Substitutions in a minibinder directed at the response regulatory domain of CtrA

The target is the response regulatory domain of the cell cycle response regulator CtrA from Brucella suis biovar 1.

Target sequence: RVLLIEDDSAIAQSIELMLKSESFNVYTTDLGEEGIDLGKLYDYDIILLDLNLPDMSGYEVLRTLRLSKVKTPILILSGMAGIEDKVRGLGFGADDYMTKPFHKDELIARIHAIV

Starting minibinder sequence: SPPRNAAGLVAREDDFVDKFAQILLEAVKRHGADSPRVESAKQMILAFLDKPREQREFLRRFEERAARWLRANQ

All structures and binding outcomes described here are computed predictions, not experimental measurements.

The first mutant changes A to G at position 47, in helix 2 of the binder, and ranks better than the starting design. A47 hydrogen bonds through its backbone to target H103. G47 keeps that bond and adds a backbone-to-backbone hydrogen bond with target K104, perhaps because losing the methyl group lets the main chains approach more closely. This mutant becomes the template, meaning the best design so far, on which the next mutant is built and against which it is judged.

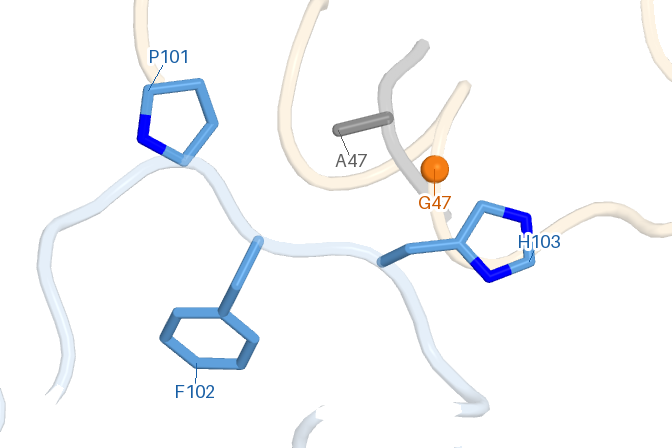
A to G at binder position 47 beside target P101, F102 and H103, with the old side chain in gray, the new one in orange and target residues in blue. Throughout, dashed lines are the polar contacts of just the one model drawn; the discussion ignores those that don't recur across predictions.

Substituting F to V at position 20, in helix 1, is predicted to be severely damaging. The F20 ring lies against S14 and L17 on a target helix, whereas the valine mutant cannot be placed reliably on the target. Valine is also hydrophobic, but it is probably too short to cover this surface. F20 stays.

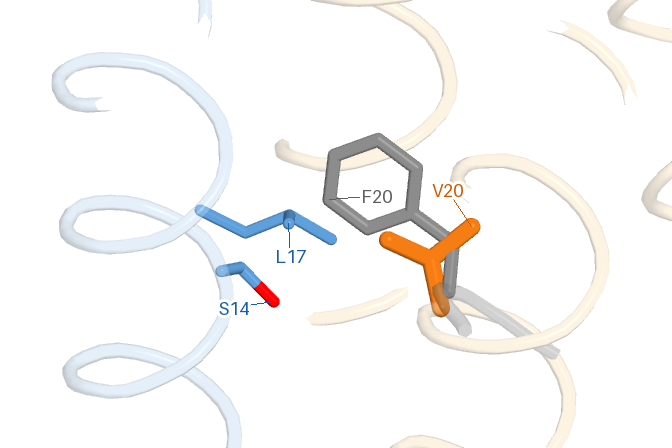
F to V at binder position 20, superimposed on the template's pose, with target S14 and L17.

With F to M at position 48, in helix 2, the design ranks far worse. F48 packs against target S14, I15, M18, F102 and K104. M48 retains only the packing on S14, although its backbone hydrogen bonds to that of F102. Elsewhere, binder M44 gains contact with target I15, and binder G47 loses its bond to target K104. A slender, flexible methionine may fill this largely hydrophobic site poorly, and it is not carried forward.

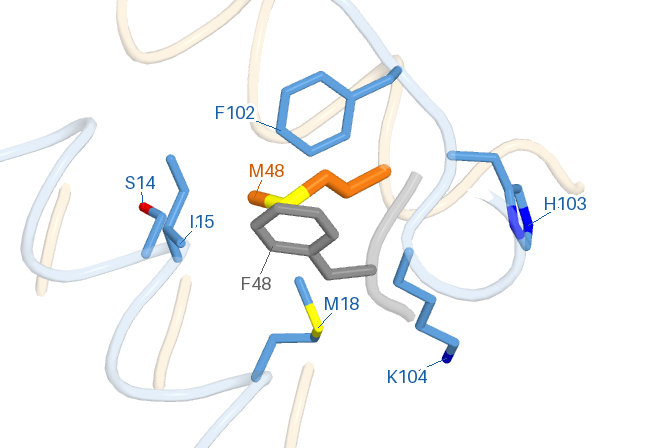
F to M at binder position 48, with target S14, I15, M18, F102, H103 and K104.

R to K at position 30, in helix 1, is predicted to be tolerated, leaving the rank about the same. R30 hydrogen bonds to target S9, which K30 only grazes, and the bond from binder G47 to target H103 also disappears. These hydrogen bonds therefore seem to contribute little. The template is unchanged.

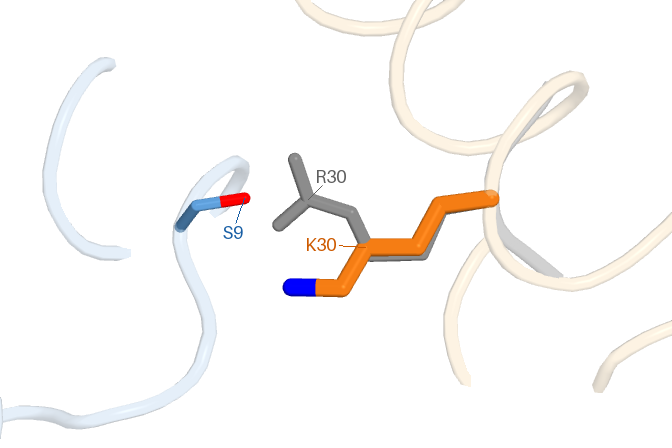
R to K at binder position 30, with target S9.

The mutant carrying F to W at position 48 is expected to be a much weaker binder. Where phenylalanine sits among target S14, I15, M18, F102 and K104, tryptophan yields no dependable model of the complex. The larger indole probably does not fit between the target helix and the loop bearing F102. Taken with the methionine result, this suggests that shape matters here as well as hydrophobicity. The substitution is dropped.

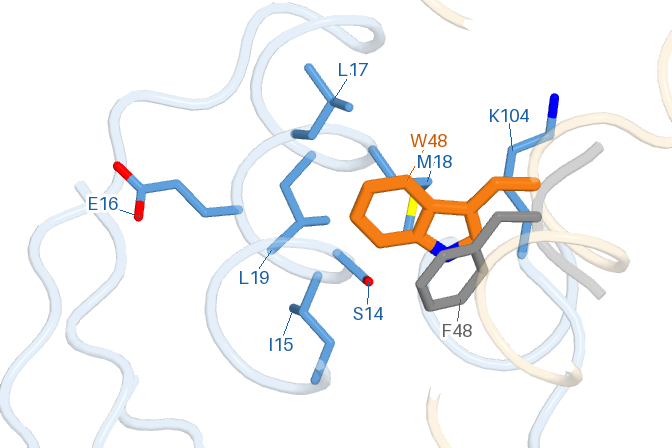
F to W at binder position 48, superimposed on the template's pose, with target S14 through L19 and K104.

Combining F to Y at position 16 with F to L at position 48 is predicted to be advantageous. In helix 1, Y16 preserves the packing of F16 on target L17 and S21 while adding a hydroxyl group. L48 still contacts target S14, I15, M18 and F102 but no longer reaches K104. Hydrogen bonds from binder R30 to target S9 and from binder G47 to target H103 are lost. Branched leucine seems to suit the site better than methionine or tryptophan, but the gain cannot be assigned to either substitution alone. Both enter the template.

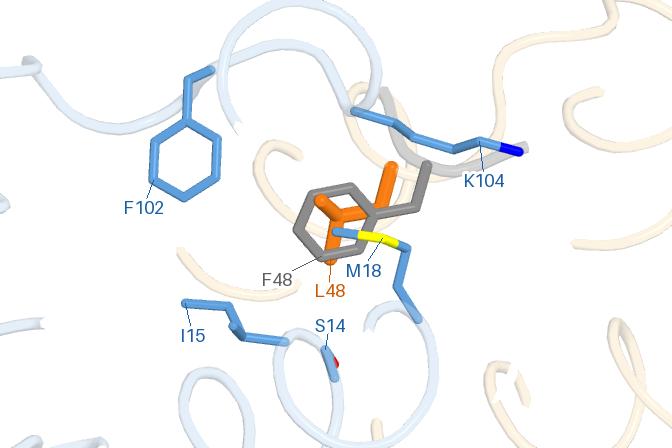
F to L at binder position 48, with target S14, I15, M18, F102 and K104.

Y to S at position 16 together with M to A at position 44 ranks far worse. In the template, Y16 rests on target L17 and S21, and M44 in helix 2 lies against target I11, K100, P101 and F102. The mutant has no well-defined bound position. Both substitutions remove nonpolar surface from the interface, so either or both could be responsible, and neither is kept.

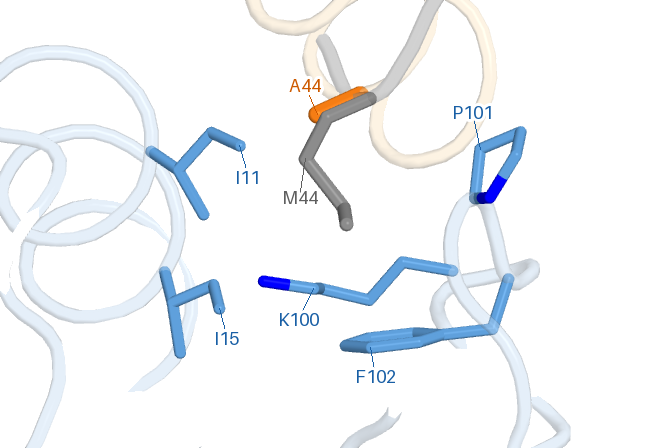
M to A at binder position 44, superimposed on the template's pose, with target I11, I15, K100, P101 and F102.

A mutant with M to L at position 44 and P to D at position 52 ranks about level with the template. L44 keeps target I11 and F102 and picks up I15, but gives up K100 and P101. Binder L48 meanwhile trades target I15 for K104. Position 52, in helix 3, has no persistent contact with the target as either residue. The packing is rearranged without net benefit, and the template stands.

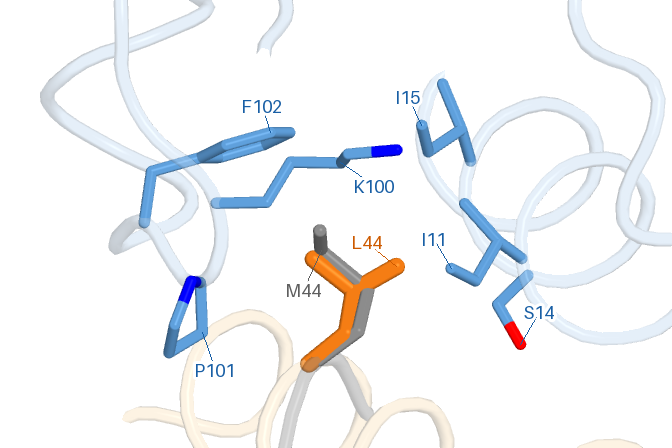
M to L at binder position 44, with target I11, S14, I15, K100, P101 and F102.

Changing D to E at position 15, in helix 1, is predicted to be neutral. Neither side chain engages the target consistently, and the negative charge is conserved, which plausibly accounts for the lack of effect. D15 is retained.

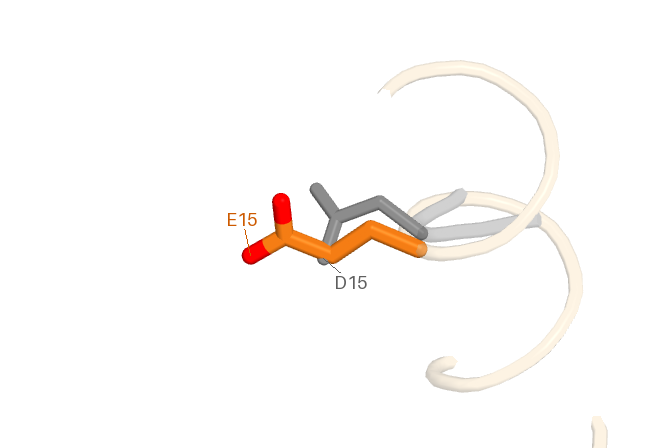
D to E at binder position 15, with no target residue near enough to be drawn.

Q to E at position 43, in helix 2, leaves the rank essentially unchanged. Both residues pack against target P101. They are nearly identical in shape, so this contact appears to depend little on charge. The template keeps Q43.

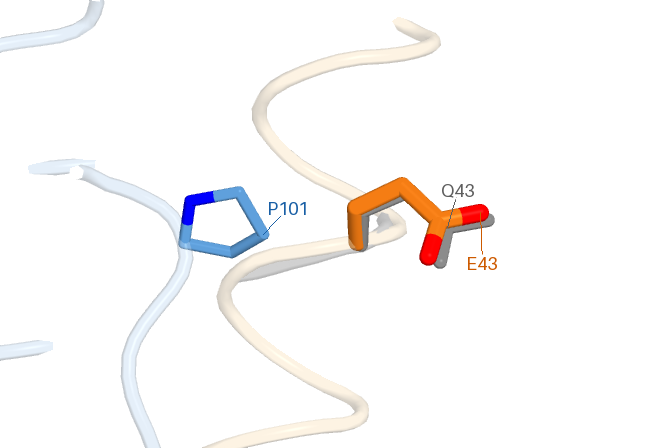
Q to E at binder position 43, with target P101.

Pairing L to A at position 24 with Q to E at position 43 is predicted to be tolerated, with no clear gain or loss. E43 again lies on target P101, and position 24 in helix 1 makes no lasting target contact before or after. Since E43 is neutral alone, the bulk of L24 seems dispensable for the modelled interaction. Neither substitution is adopted.

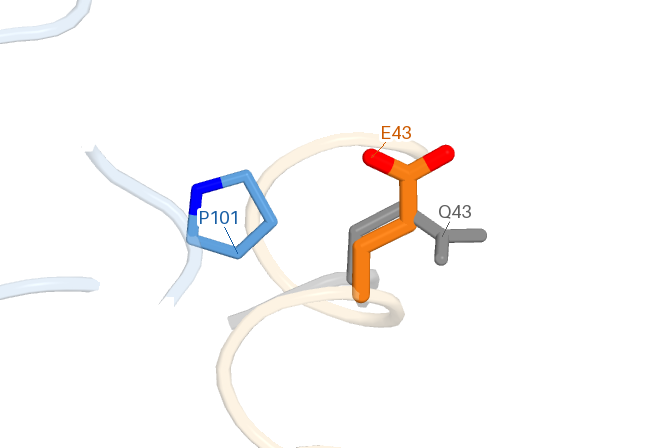
Q to E at binder position 43 in the double mutant, with target P101.

On its own, M to L at position 44 ranks worse, so M44 stays. As before, L44 contacts target I11, I15 and F102 and loses K100 and P101, while binder L48 loses target I15. The longer methionine may be better at reaching the target loop while leaving I15 to L48. The earlier mutant that also carried D52 showed no such penalty, which hints that D52 offsets it.

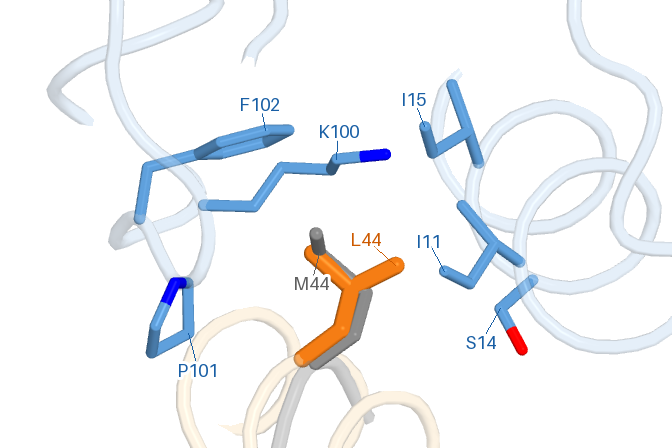
M to L at binder position 44 as a single substitution, with target I11, S14, I15, K100, P101 and F102.

P to D at position 52 and E to M at position 54 together give a design that is expected to be a stronger binder. Both positions lie in helix 3, and neither touches the target steadily before or after, so their contacts do not explain the result. An indirect effect on the binder's own conformation is possible, and the share of each substitution is unknown. Both are carried into the template.

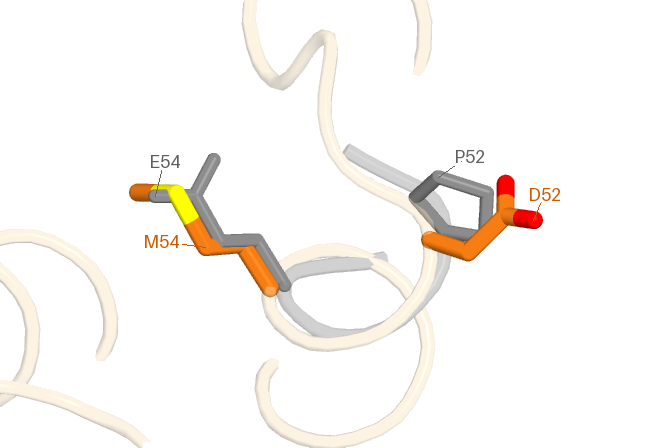
P to D at binder position 52 and E to M at position 54, with no target residue near enough to be drawn.

R to G at position 30 combined with L to E at position 48 is predicted to be highly damaging. In the template, R30 only brushes target S9, whereas L48 nestles against target S14, I15, M18 and F102. No convincing bound arrangement emerges for the mutant. Placing a carboxylate in a mostly nonpolar site is the likelier cause, though glycine could also loosen helix 1. Both substitutions are discarded.

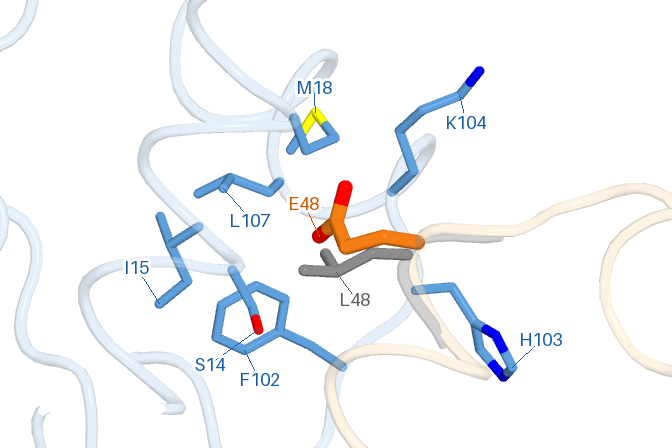
L to E at binder position 48, superimposed on the template's pose, with target S14, I15, M18, F102, H103, K104 and L107.

The substitution of I to Y at position 23, in helix 1, ranks far worse. I23 fits against target A10 and Q13, and with tyrosine the binder's placement becomes uncertain. A residue as small as A10 allows helices to approach closely, so there may be no room for an aromatic ring. I23 remains.

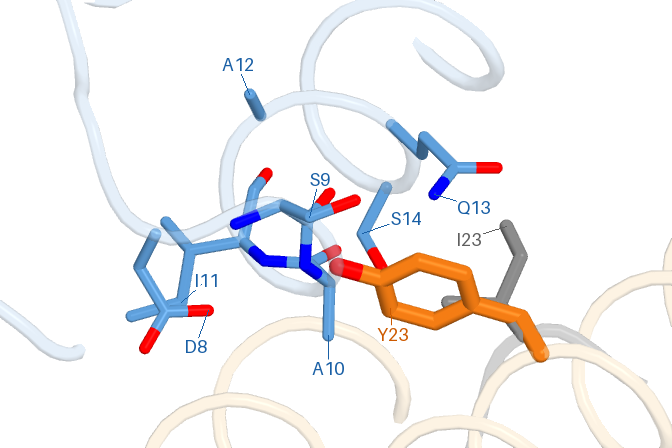
I to Y at binder position 23, superimposed on the template's pose, with target D8 through S14, including A10 and Q13.

With Y to L at position 16 and K to I at position 19, the mutant is expected to be a far weaker binder. In the current template, Y16 packs against target L17, M18 and S21 and hydrogen bonds to S21, while K19, a turn further along helix 1, leans on target L17. The mutant gives no trustworthy complex. Leucine lacks both the ring and the hydroxyl, and branched isoleucine may not reproduce the reach of lysine's long aliphatic chain. The effects cannot be separated, and neither substitution is kept.

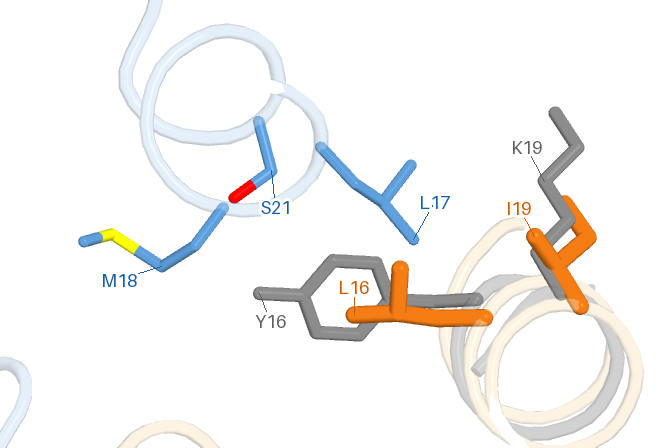
Y to L at binder position 16 and K to I at position 19, superimposed on the template's pose, with target L17, M18 and S21.

A to I at position 27, in helix 1, is predicted to be strongly damaging. A27 makes only glancing contact with target A10, and the isoleucine mutant has no reliable binding geometry. The light contact of alanine may mark a narrow gap, in which a bulkier side chain would push the helices apart. The template keeps A27.

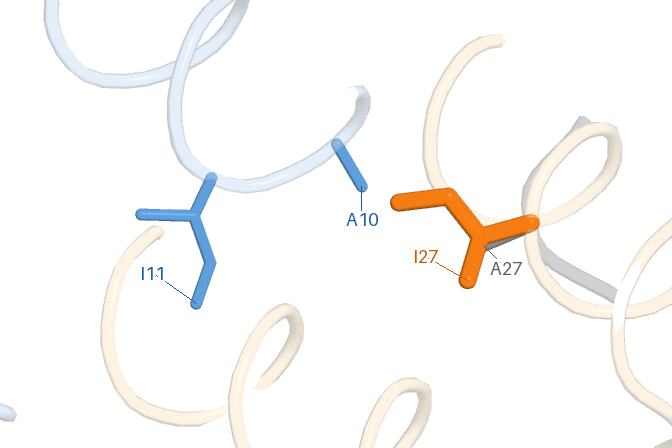
A to I at binder position 27, superimposed on the template's pose, with target A10 and I11.

The best design overall carries F to Y at position 16, A to G at position 47, F to L at position 48, P to D at position 52 and E to M at position 54. It ranks far better than the starting design, and its interface is predicted with confidence.

Final minibinder sequence: SPPRNAAGLVAREDDYVDKFAQILLEAVKRHGADSPRVESAKQMILGLLDKDRMQREFLRRFEERAARWLRANQ

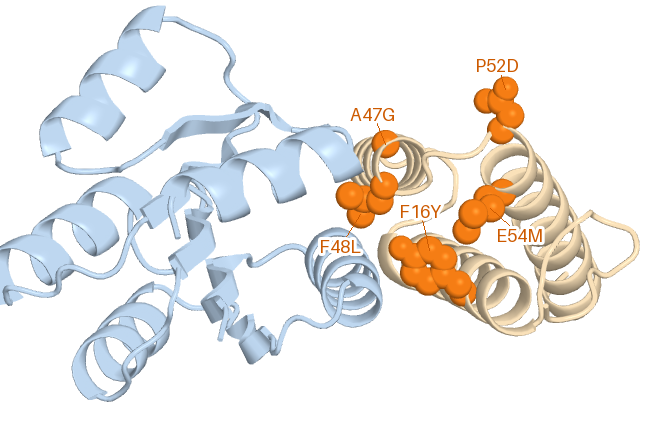
The whole final complex, with the target in pale blue, the binder in pale orange and the side chains that differ from the starting design as orange spheres.

The predictions favor a binder that covers the target helix from A10 to S21 and the neighboring segment from P101 to K104 with closely fitted, mostly nonpolar side chains. On binder helix 1, they favor aromatic residues at positions 16 and 20 around target L17, with tyrosine at 16 able to hydrogen bond to target S21. Binder K19 adds packing on the same leucine, while isoleucine at 23 and a small residue at 27 suit the surface near target A10. On helix 2, they favor methionine at 44 against target I11, I15, P101 and F102, glycine at 47 for the backbone bond to target K104, and leucine or phenylalanine at 48 against target S14, I15, M18 and F102. In the best design, binder D50 also forms a salt bridge with target K104, although it lies near the like charge of target D105 and is never varied.

The substitutions tried at binder positions 15, 24 and 43, and lysine at 30, make little predicted difference, while D52 and M54 are favored as a pair without steady target contact. The predictions argue against shrinking F20, enlarging I23 or A27, and placing leucine alone at 44 or methionine or tryptophan at 48. On the less direct evidence of double mutants, they also argue against losing the ring at 16, putting isoleucine at 19, truncating M44 and introducing a negative charge at 48.